Client: The target is an HTH marR-type domain-containing protein: MRKRPLANLLYHIGKLENLLINQRLASINLRMTHAHVLRYIQKHPGCIQKEVADYLFYQPASFTNVVKLLEKRKMIERRSDPNNGLKKQLFLLPAGVEVLRQVNDAFEEVNQLVGTVDPDTLAKLEKISINLEKQI

The starting minibinder is: MKESALDVLKRIISSNKELVEEVKADPGVSEESLRAEVSDSLSEVRDFYLLYSKNNPEERPELERAFEEFKREQERILS

The predicted pose of the binder on its target:
């Protein structure tokens, strides 16, 4: 009997969530990667650009494209860190805040489609996530 | 009326074309950055095409034509 390894299932679920988010964000010409950056900055105003890149595990060129696009569309701005001019802090602009309503709605819709699992199952999934991060 | 798989794929294609064009229009864009955006766009649109073709076999010829046209256009950008 052929059973799907858990790793393959989790990978497939991740791809489906990416497609569902991107399907919803296509009307405003954004992808999940742009949305994740905006949501991170919303939670951490003034975060350093490197911190966002590290948290989201994006390839450097792809991350650069995302930040430049958001800046060009006036959704974020970059300010020099007063204590270190080589580091750039990221802040939301009004256009970014407005777009985040649609972004957060898309994530909430997908959240509802995914649903919930019991606390023990969730804890096991969280433990897997922590263990995998240690291997990077 | 329910939106067809082809209609959704075309919307995804249009969105990714605009993203690539926005990156390409940046006067300071590096070749590495443009290549990354084209690669990201091809990967995203390909995933939708494969899923929609699997789930909508009767629309597959039209889905394939739309995807292959997009792929040719994107590859031309990198030429």
């Amino acid at each position: 009997m052929r059973k799907r390894p858990l790793a393959n299932l989790l990978y497939h679920i991740g791809k489906l969530e990416n497609l569902l988010i991107n399907q919803r964000l296509a009307s405003i010409n954004l992808r999940m990667t742009h949305a994740h950056v905006l949501r991170y900055i919303q939670k951490h105003p003034g975060c350093i650009q490197k911190e966002v890149a590290d948290y989201l595990f994006y390839q450097p060129a792809s991350f650069t494209n995302v930040v430049k696009l958001l800046e060009k569309r006036k959704m974020i701005e970059r300010r020099s860190d007063p204590n270190n001019g080589l580091k750039k802090q990221l802040f939301l602009l009004p256009a970014g805040v407005e777009v985040l309503r649609q972004v957060n709605d898309a994530f909430e819709e997908v959240n509802q489609l995914v649903g919930t699992v019991d606390p023990d199952t969730l804890a096991k999934l969280e433990k897997i996530s922590i263990n995998l991060e240690k291997q990077i | 009326m329910k939106e067809s798989a082809l209609d959704v794929l075309k919307r995804i294609i249009s969105s990714n074309k605009e993203l690539v064009e926005e990156v390409k229009a940046d006067p300071g864009v590096s070749e590495e950055s443009l290549r990354a955006e084209v690669s990201d766009s091809l990967s995203e649109v390909r995933d939708f095409y494969l899923l929609y073709s699997k789930n909508n076999p009767e629309e597959r010829p039209e889905l394939e034509r739309a995807f292959e046209e997009f792929k040719r256009e994107q590859e031309r950008i990198l030429s």

Consultant: All structures and binding changes here are computed predictions, unconfirmed by measurement.

Client: Tell me whether the binder edit Phe48Gln raises predicted binding.

Consultant: It does. On helix 2, Phe48 rests against the target's Leu19, Asn22 and Gln23. Glutamine still touches that leucine and hydrogen-bonds to its backbone, so an amide may suit this partly polar patch better. This candidate becomes the parent sequence, which changes only when a candidate beats it.

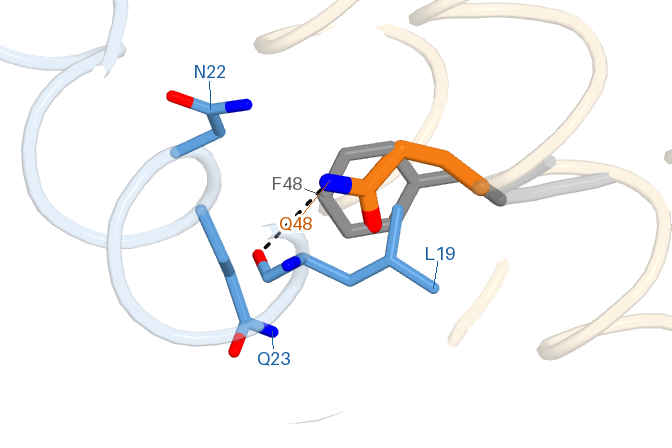
Phe48Gln, with the old side chain gray, the new one orange, and target Leu19, Asn22 and Gln23 blue. Here and below, any dashes link polar atoms that lie close in one sampled model; a bond that most other predictions lack is treated as absent in the text.

Client: Does Asp40Glu disrupt association with the target?

Consultant: No, modelled association is essentially unaffected. The longer acid on helix 2 keeps the hydrogen bond to target Ser62 and adds a salt bridge to target Arg31, without evident benefit.

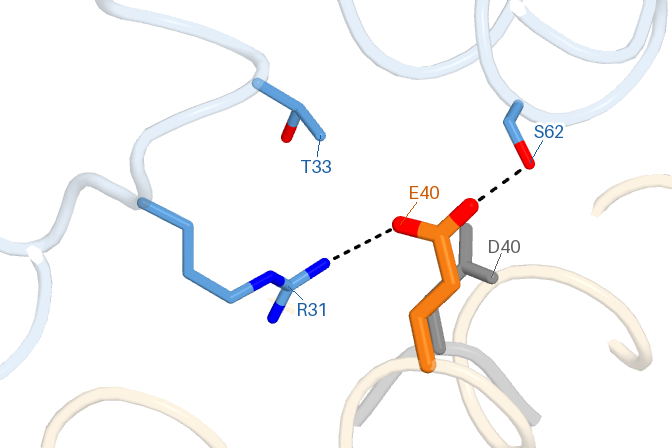
Asp40Glu beside target Arg31, Thr33 and Ser62.

Client: Up, down or flat: how does Glu22Phe with Ser41Gly affect binding?

Consultant: Flat, as predicted. On helix 1, position 22 trades a salt bridge to target Arg73 for contact with target Lys68 and Lys72, while glycine gives up serine's hydrogen bond to target Arg31. Gains and losses may cancel.

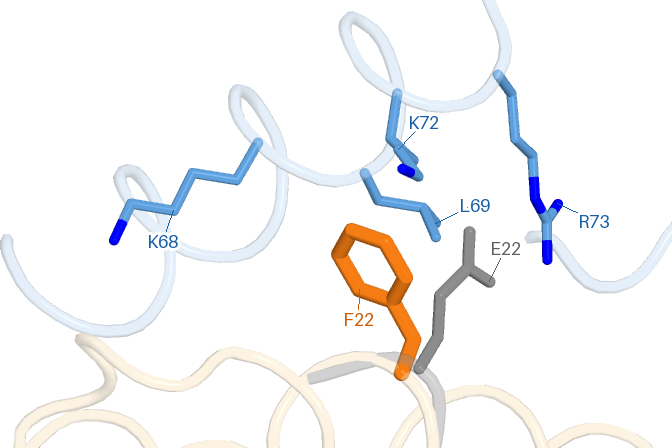
Glu22Phe among target Lys68, Leu69, Lys72 and Arg73.

Client: Is Arg11Leu with Ser33Met worth pursuing?

Consultant: No, it is predicted to bind far worse. In the parent sequence, Arg11 grazes target Gln23 and the Ser33 backbone hydrogen-bonds to target Asn65. The candidate cannot be placed reliably on the target, so contacts cannot explain the loss.

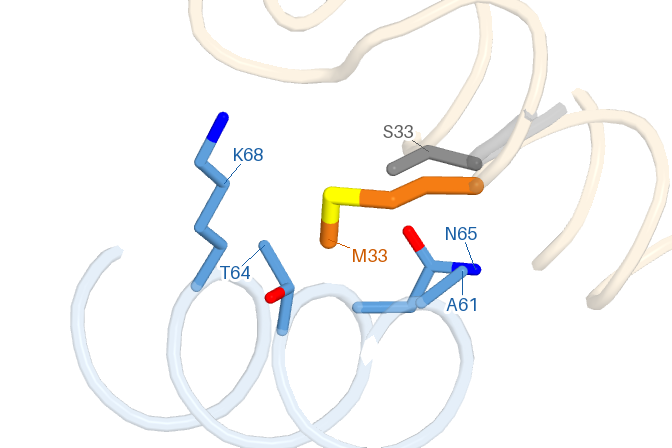
Ser33Met, overlaid on the earlier design's pose, near target Ala61, Thr64, Asn65 and Lys68.

Client: Which direction does binding move with Val8Arg and Gln48Asn?

Consultant: Downward, in the prediction. Arg8 loses valine's contact with target Gln23. Asn48 hydrogen-bonds to that glutamine but lets go of target Leu19, perhaps for lack of reach. Either edit could be responsible.

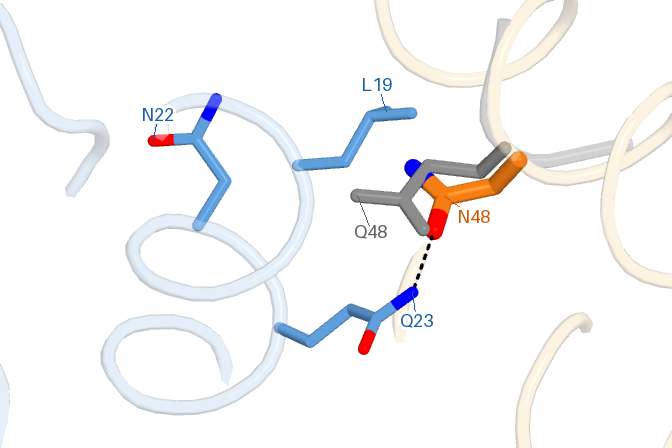
Gln48Asn beside target Leu19, Asn22 and Gln23.

Client: Is binding lower or higher after Glu44Lys?

Consultant: Much lower, as modelled. Glu44, on helix 2, hydrogen-bonds to target Asn22 and lies against target Arg31. Lysine keeps only the arginine contact, where a second positive charge is probably unwelcome.

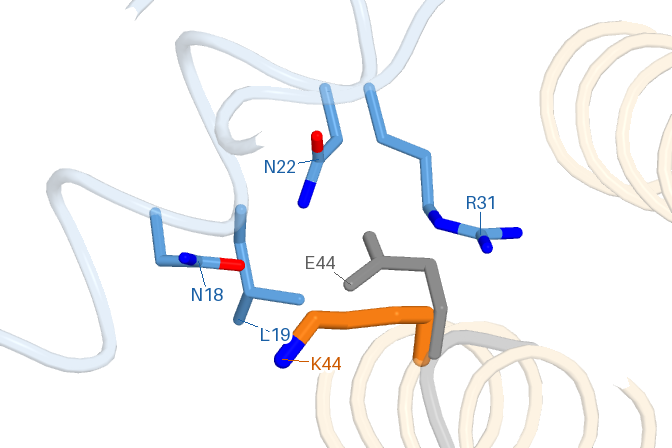
Glu44Lys with target Asn18, Leu19, Asn22 and Arg31.

Client: Say whether Ser41His raises binding.

Consultant: It doesn't; predicted binding falls sharply. Histidine keeps the hydrogen bond to target Arg31 and presses against it, but binder Asn16 loses its own bond to that arginine, and helix 2 loses contacts with target Ala61 and Asn65. The ring may crowd the site.

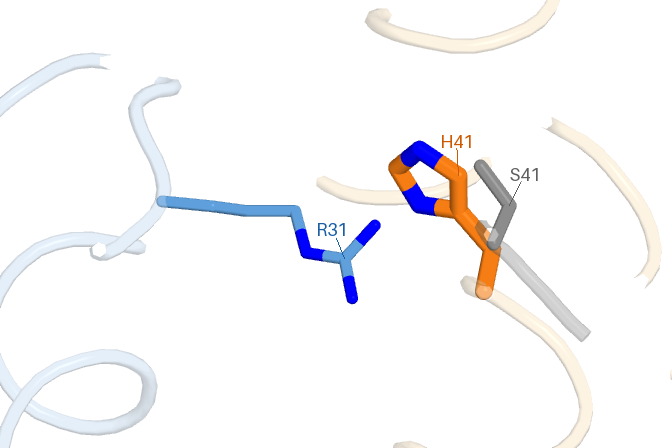
Ser41His next to target Arg31.

Client: Do Leu19Ile and Lys24Ala disrupt association?

Consultant: No, they are predicted to promote it, and both join the parent sequence. On helix 1, binder Leu19 touches the target's Arg31 and His34; isoleucine adds the target's loop residues Asn29 and Leu30. Position 24 makes no lasting contact either way, so a snugger fit at 19 is plausible, though unproven.

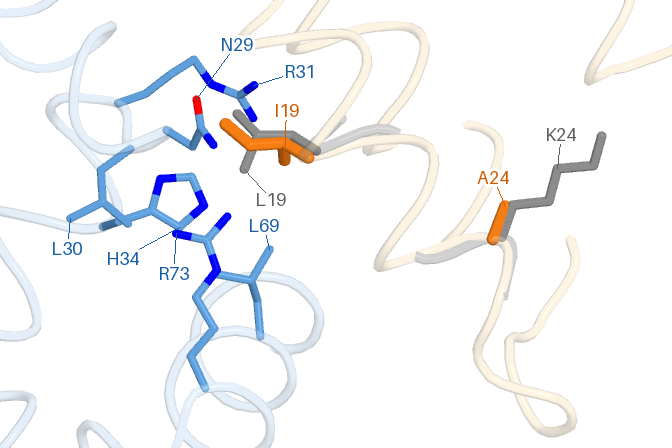
Leu19Ile and Lys24Ala with target Asn29, Leu30, Arg31 and His34.

Client: Up, down or flat for Val8Arg with Glu44Leu?

Consultant: Down, by prediction. Neither residue at 8 holds a target contact here. Leu44 still lies against the target's Asn22 and Arg31 but cannot make glutamate's hydrogen bonds to target Asn18 and Asn22, suggesting that shape alone is insufficient.

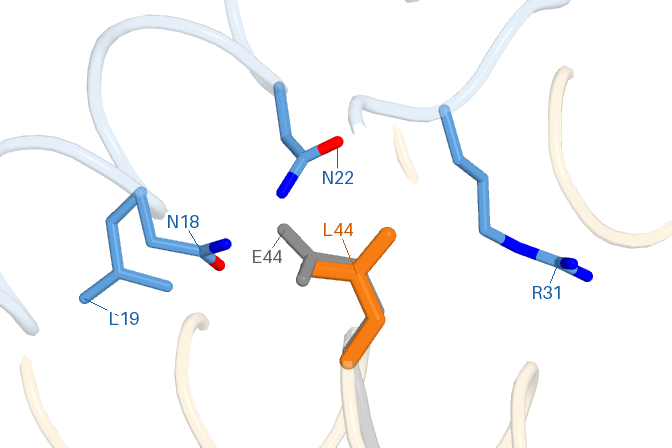
Glu44Leu near target Asn18, Leu19, Asn22 and Arg31.

Client: Is Gln74Met worth pursuing?

Consultant: Not for binding, which is expected to stay about the same. This helix 3 position has no stable target contact with either side chain.

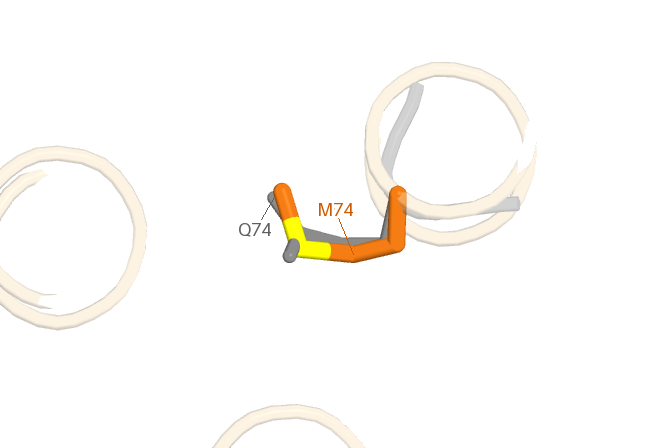
Gln74Met, with no target residue close enough to draw.

Client: Which way does binding move with Met1Ser and Val8Arg?

Consultant: Upward, as computed, and both are carried forward. Neither position steadily touches the target before or after. Elsewhere, binder Asp47 gains contact with target Leu19 as binder Leu51 loses it, and binder Gln48 settles against target Gln23. These shifts don't clearly explain the gain.

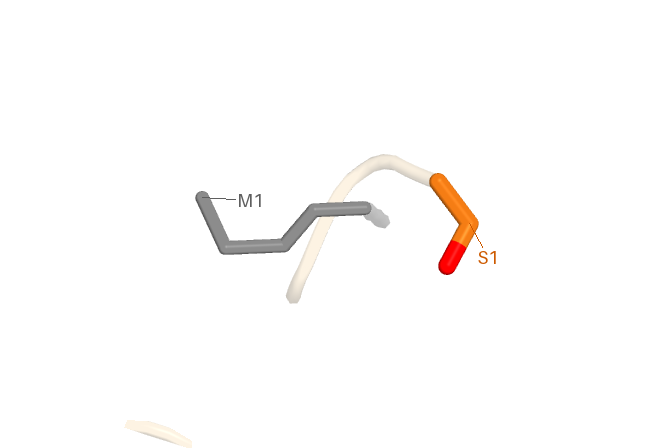
Met1Ser, with no target residue near enough to show.

Client: Is binding lower or higher after Ile12Val with Tyr52Thr?

Consultant: Neither; the prediction is essentially the same. Valine preserves isoleucine's contact with target Gln23, while threonine drops tyrosine's hydrogen bond to it. Binder Arg8 and Arg11 now reach that glutamine, possibly compensating.

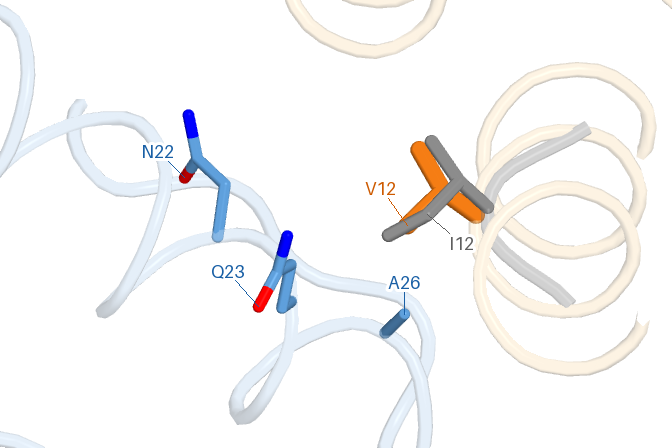
Ile12Val beside target Asn22, Gln23 and Ala26.

Client: Say whether Ser15Phe with Ser33Ala raises binding.

Consultant: It doesn't; it greatly lowers modelled binding. Position 15 moves from target Ala26 onto target Asn29, Leu30 and Arg31, and binder Ile19 loses the first two of those, perhaps displaced by the ring. Ala33 retains the backbone bond to target Asn65, though its share is unknown.

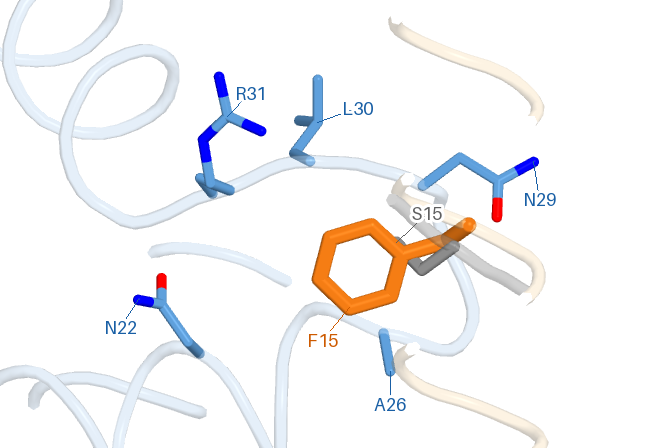
Ser15Phe with target Ala26, Asn29, Leu30 and Arg31.

Client: Do Ser41Ala and Glu69Asp disrupt association?

Consultant: No, predicted association is about the same. Alanine gives up the hydrogen bond to target Arg31, which binder Ile19 now touches. Position 69, on helix 3, stays out of steady contact.

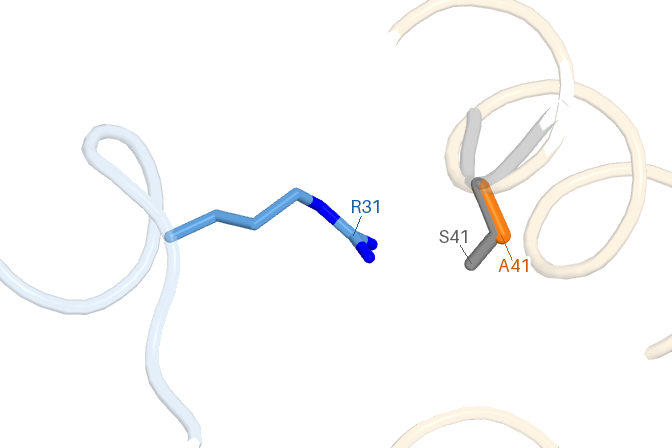
Ser41Ala beside target Arg31.

Client: Up, down or flat for Ser15Gly with Ser33Asp?

Consultant: Down, in the model. Glycine only brushes target Ala26, where serine sits firmly. Asp33 keeps the backbone bond to target Asn65, but neighbouring binder Glu32 comes away from target Ala61. Either edit could contribute.

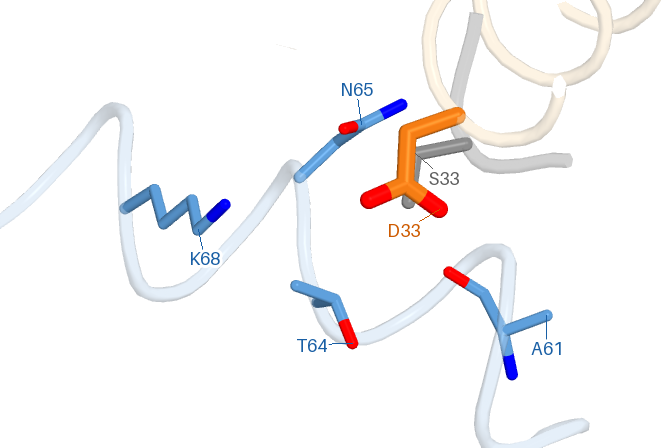
Ser33Asp near target Ala61, Thr64, Asn65 and Lys68.

Client: Is Ile12Tyr worth pursuing?

Consultant: No, its expected binding is far worse. This helix 1 side chain shifts from target Gln23 to target Asn22 and Ala26. Although helix 1 gains hydrogen bonds, binder Ser41 and Glu44 lose theirs to target Arg31 and Asn18, respectively. The added bulk may unsettle helix 2.

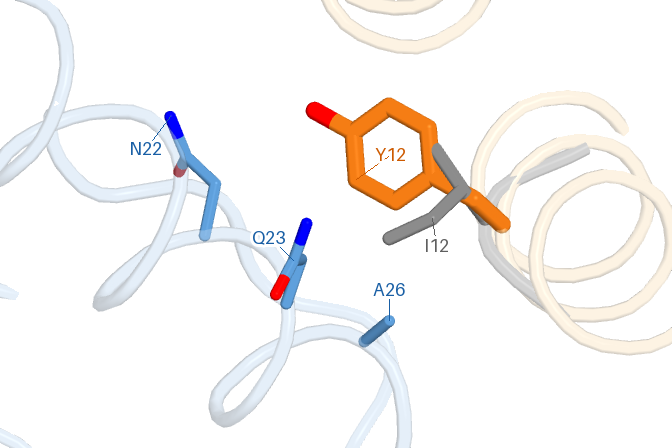
Ile12Tyr with target Asn22, Gln23 and Ala26.

Client: Which direction does binding move with Glu44Arg?

Consultant: Steeply downward, by prediction. The hydrogen bonds to target Asn18 and Asn22 vanish, and the new positive charge sits close to target Arg31, likely repelling it.

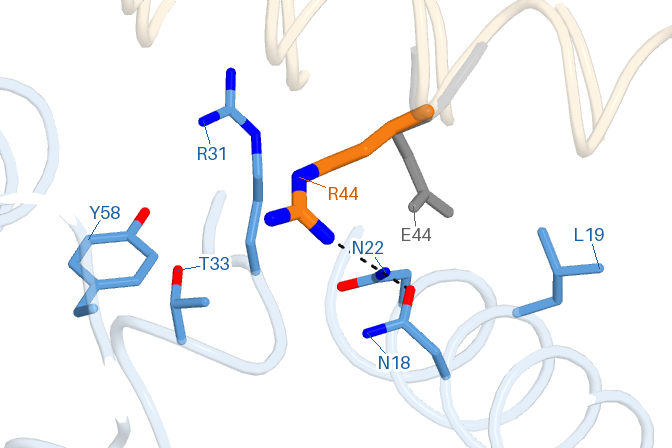
Glu44Arg among target residues including Asn18, Asn22 and Arg31.

Client: Is binding lower or higher after Ser41Asp with Gln48Tyr?

Consultant: Far lower, as computed. Asp41 turns the hydrogen bond with target Arg31 into a salt bridge, and Tyr48 still engages target Leu19 and Gln23. Yet binder Asn16 loses that arginine, and binder Glu32 and Ala36 lose target Ala61. Attractive local contacts may come at the expense of the wider fit.

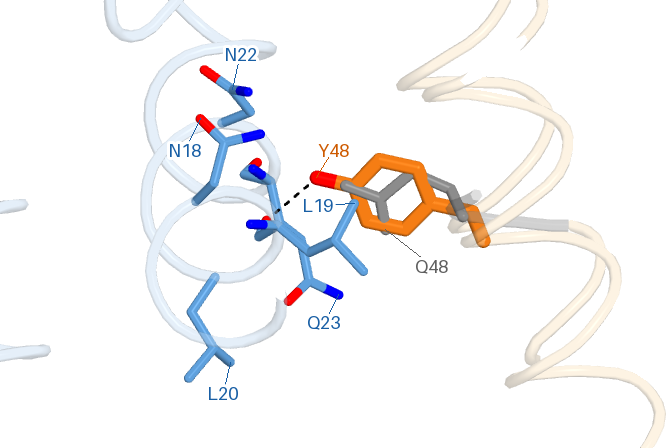
Gln48Tyr near target Leu19, Asn22 and Gln23.

Client: Say whether Ser41Ala alone raises binding.

Consultant: It doesn't; predicted binding is flat. Again the hydrogen bond to target Arg31 goes and binder Ile19 picks up contact there, so that bond appears dispensable.

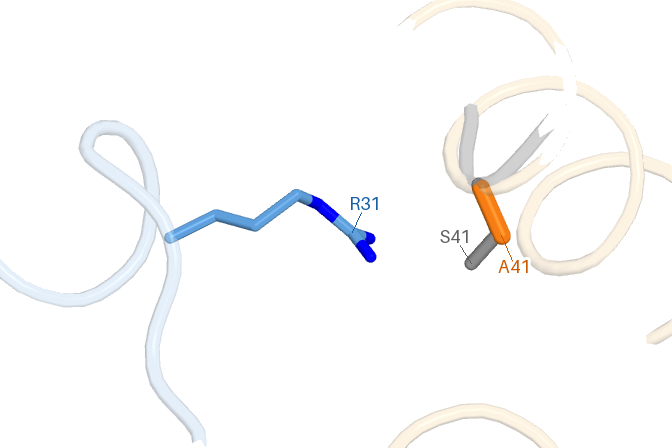
Ser41Ala and target Arg31.

Client: Which design is best overall?

Consultant: The one carrying Met1Ser, Val8Arg, Leu19Ile, Lys24Ala and Phe48Gln. It is predicted to bind far better than the start, with a confidently modelled interface: SKESALDRLKRIISSNKEIVEEVAADPGVSEESLRAEVSDSLSEVRDQYLLYSKNNPEERPELERAFEEFKREQERILS

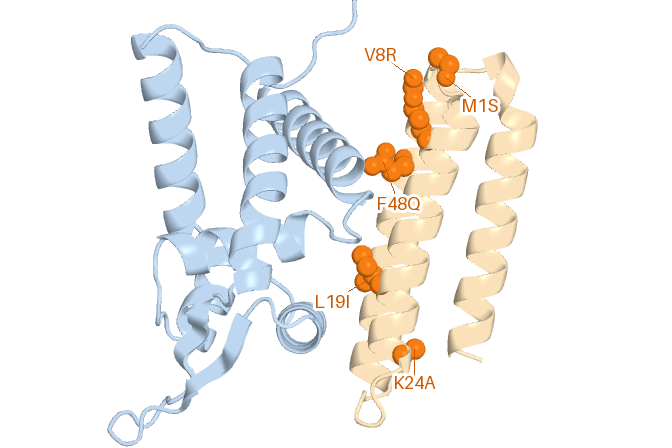
The final complex, with the target pale blue, the binder pale orange, and side chains that differ from the start as orange spheres.

Client: What does this target want from a binder?

Consultant: The predictions favor two helices gathered around target Arg31, which takes a hydrogen bond from binder Asn16 and a salt bridge from binder Glu37. On helix 2, they favor glutamate at 44, bonding to target Asn18 and Asn22, and glutamine at 48, reaching the backbone of target Leu19. On helix 1, they lean toward branched aliphatic residues at 12 and 19 and serine at 15, though much of that evidence comes from paired edits. Position 41 seems to need only a small, neutral side chain. Binder Glu22 and Asp47 pair with target Arg73 and Lys15, but neither is shown to be essential.

The predictions argue against lysine or arginine at 44, tyrosine at 12 and histidine at 41. Paired edits also cast doubt on leucine at 44 and on replacing serine at 15 or 33. An added contact deserves caution whenever it costs its neighbours theirs.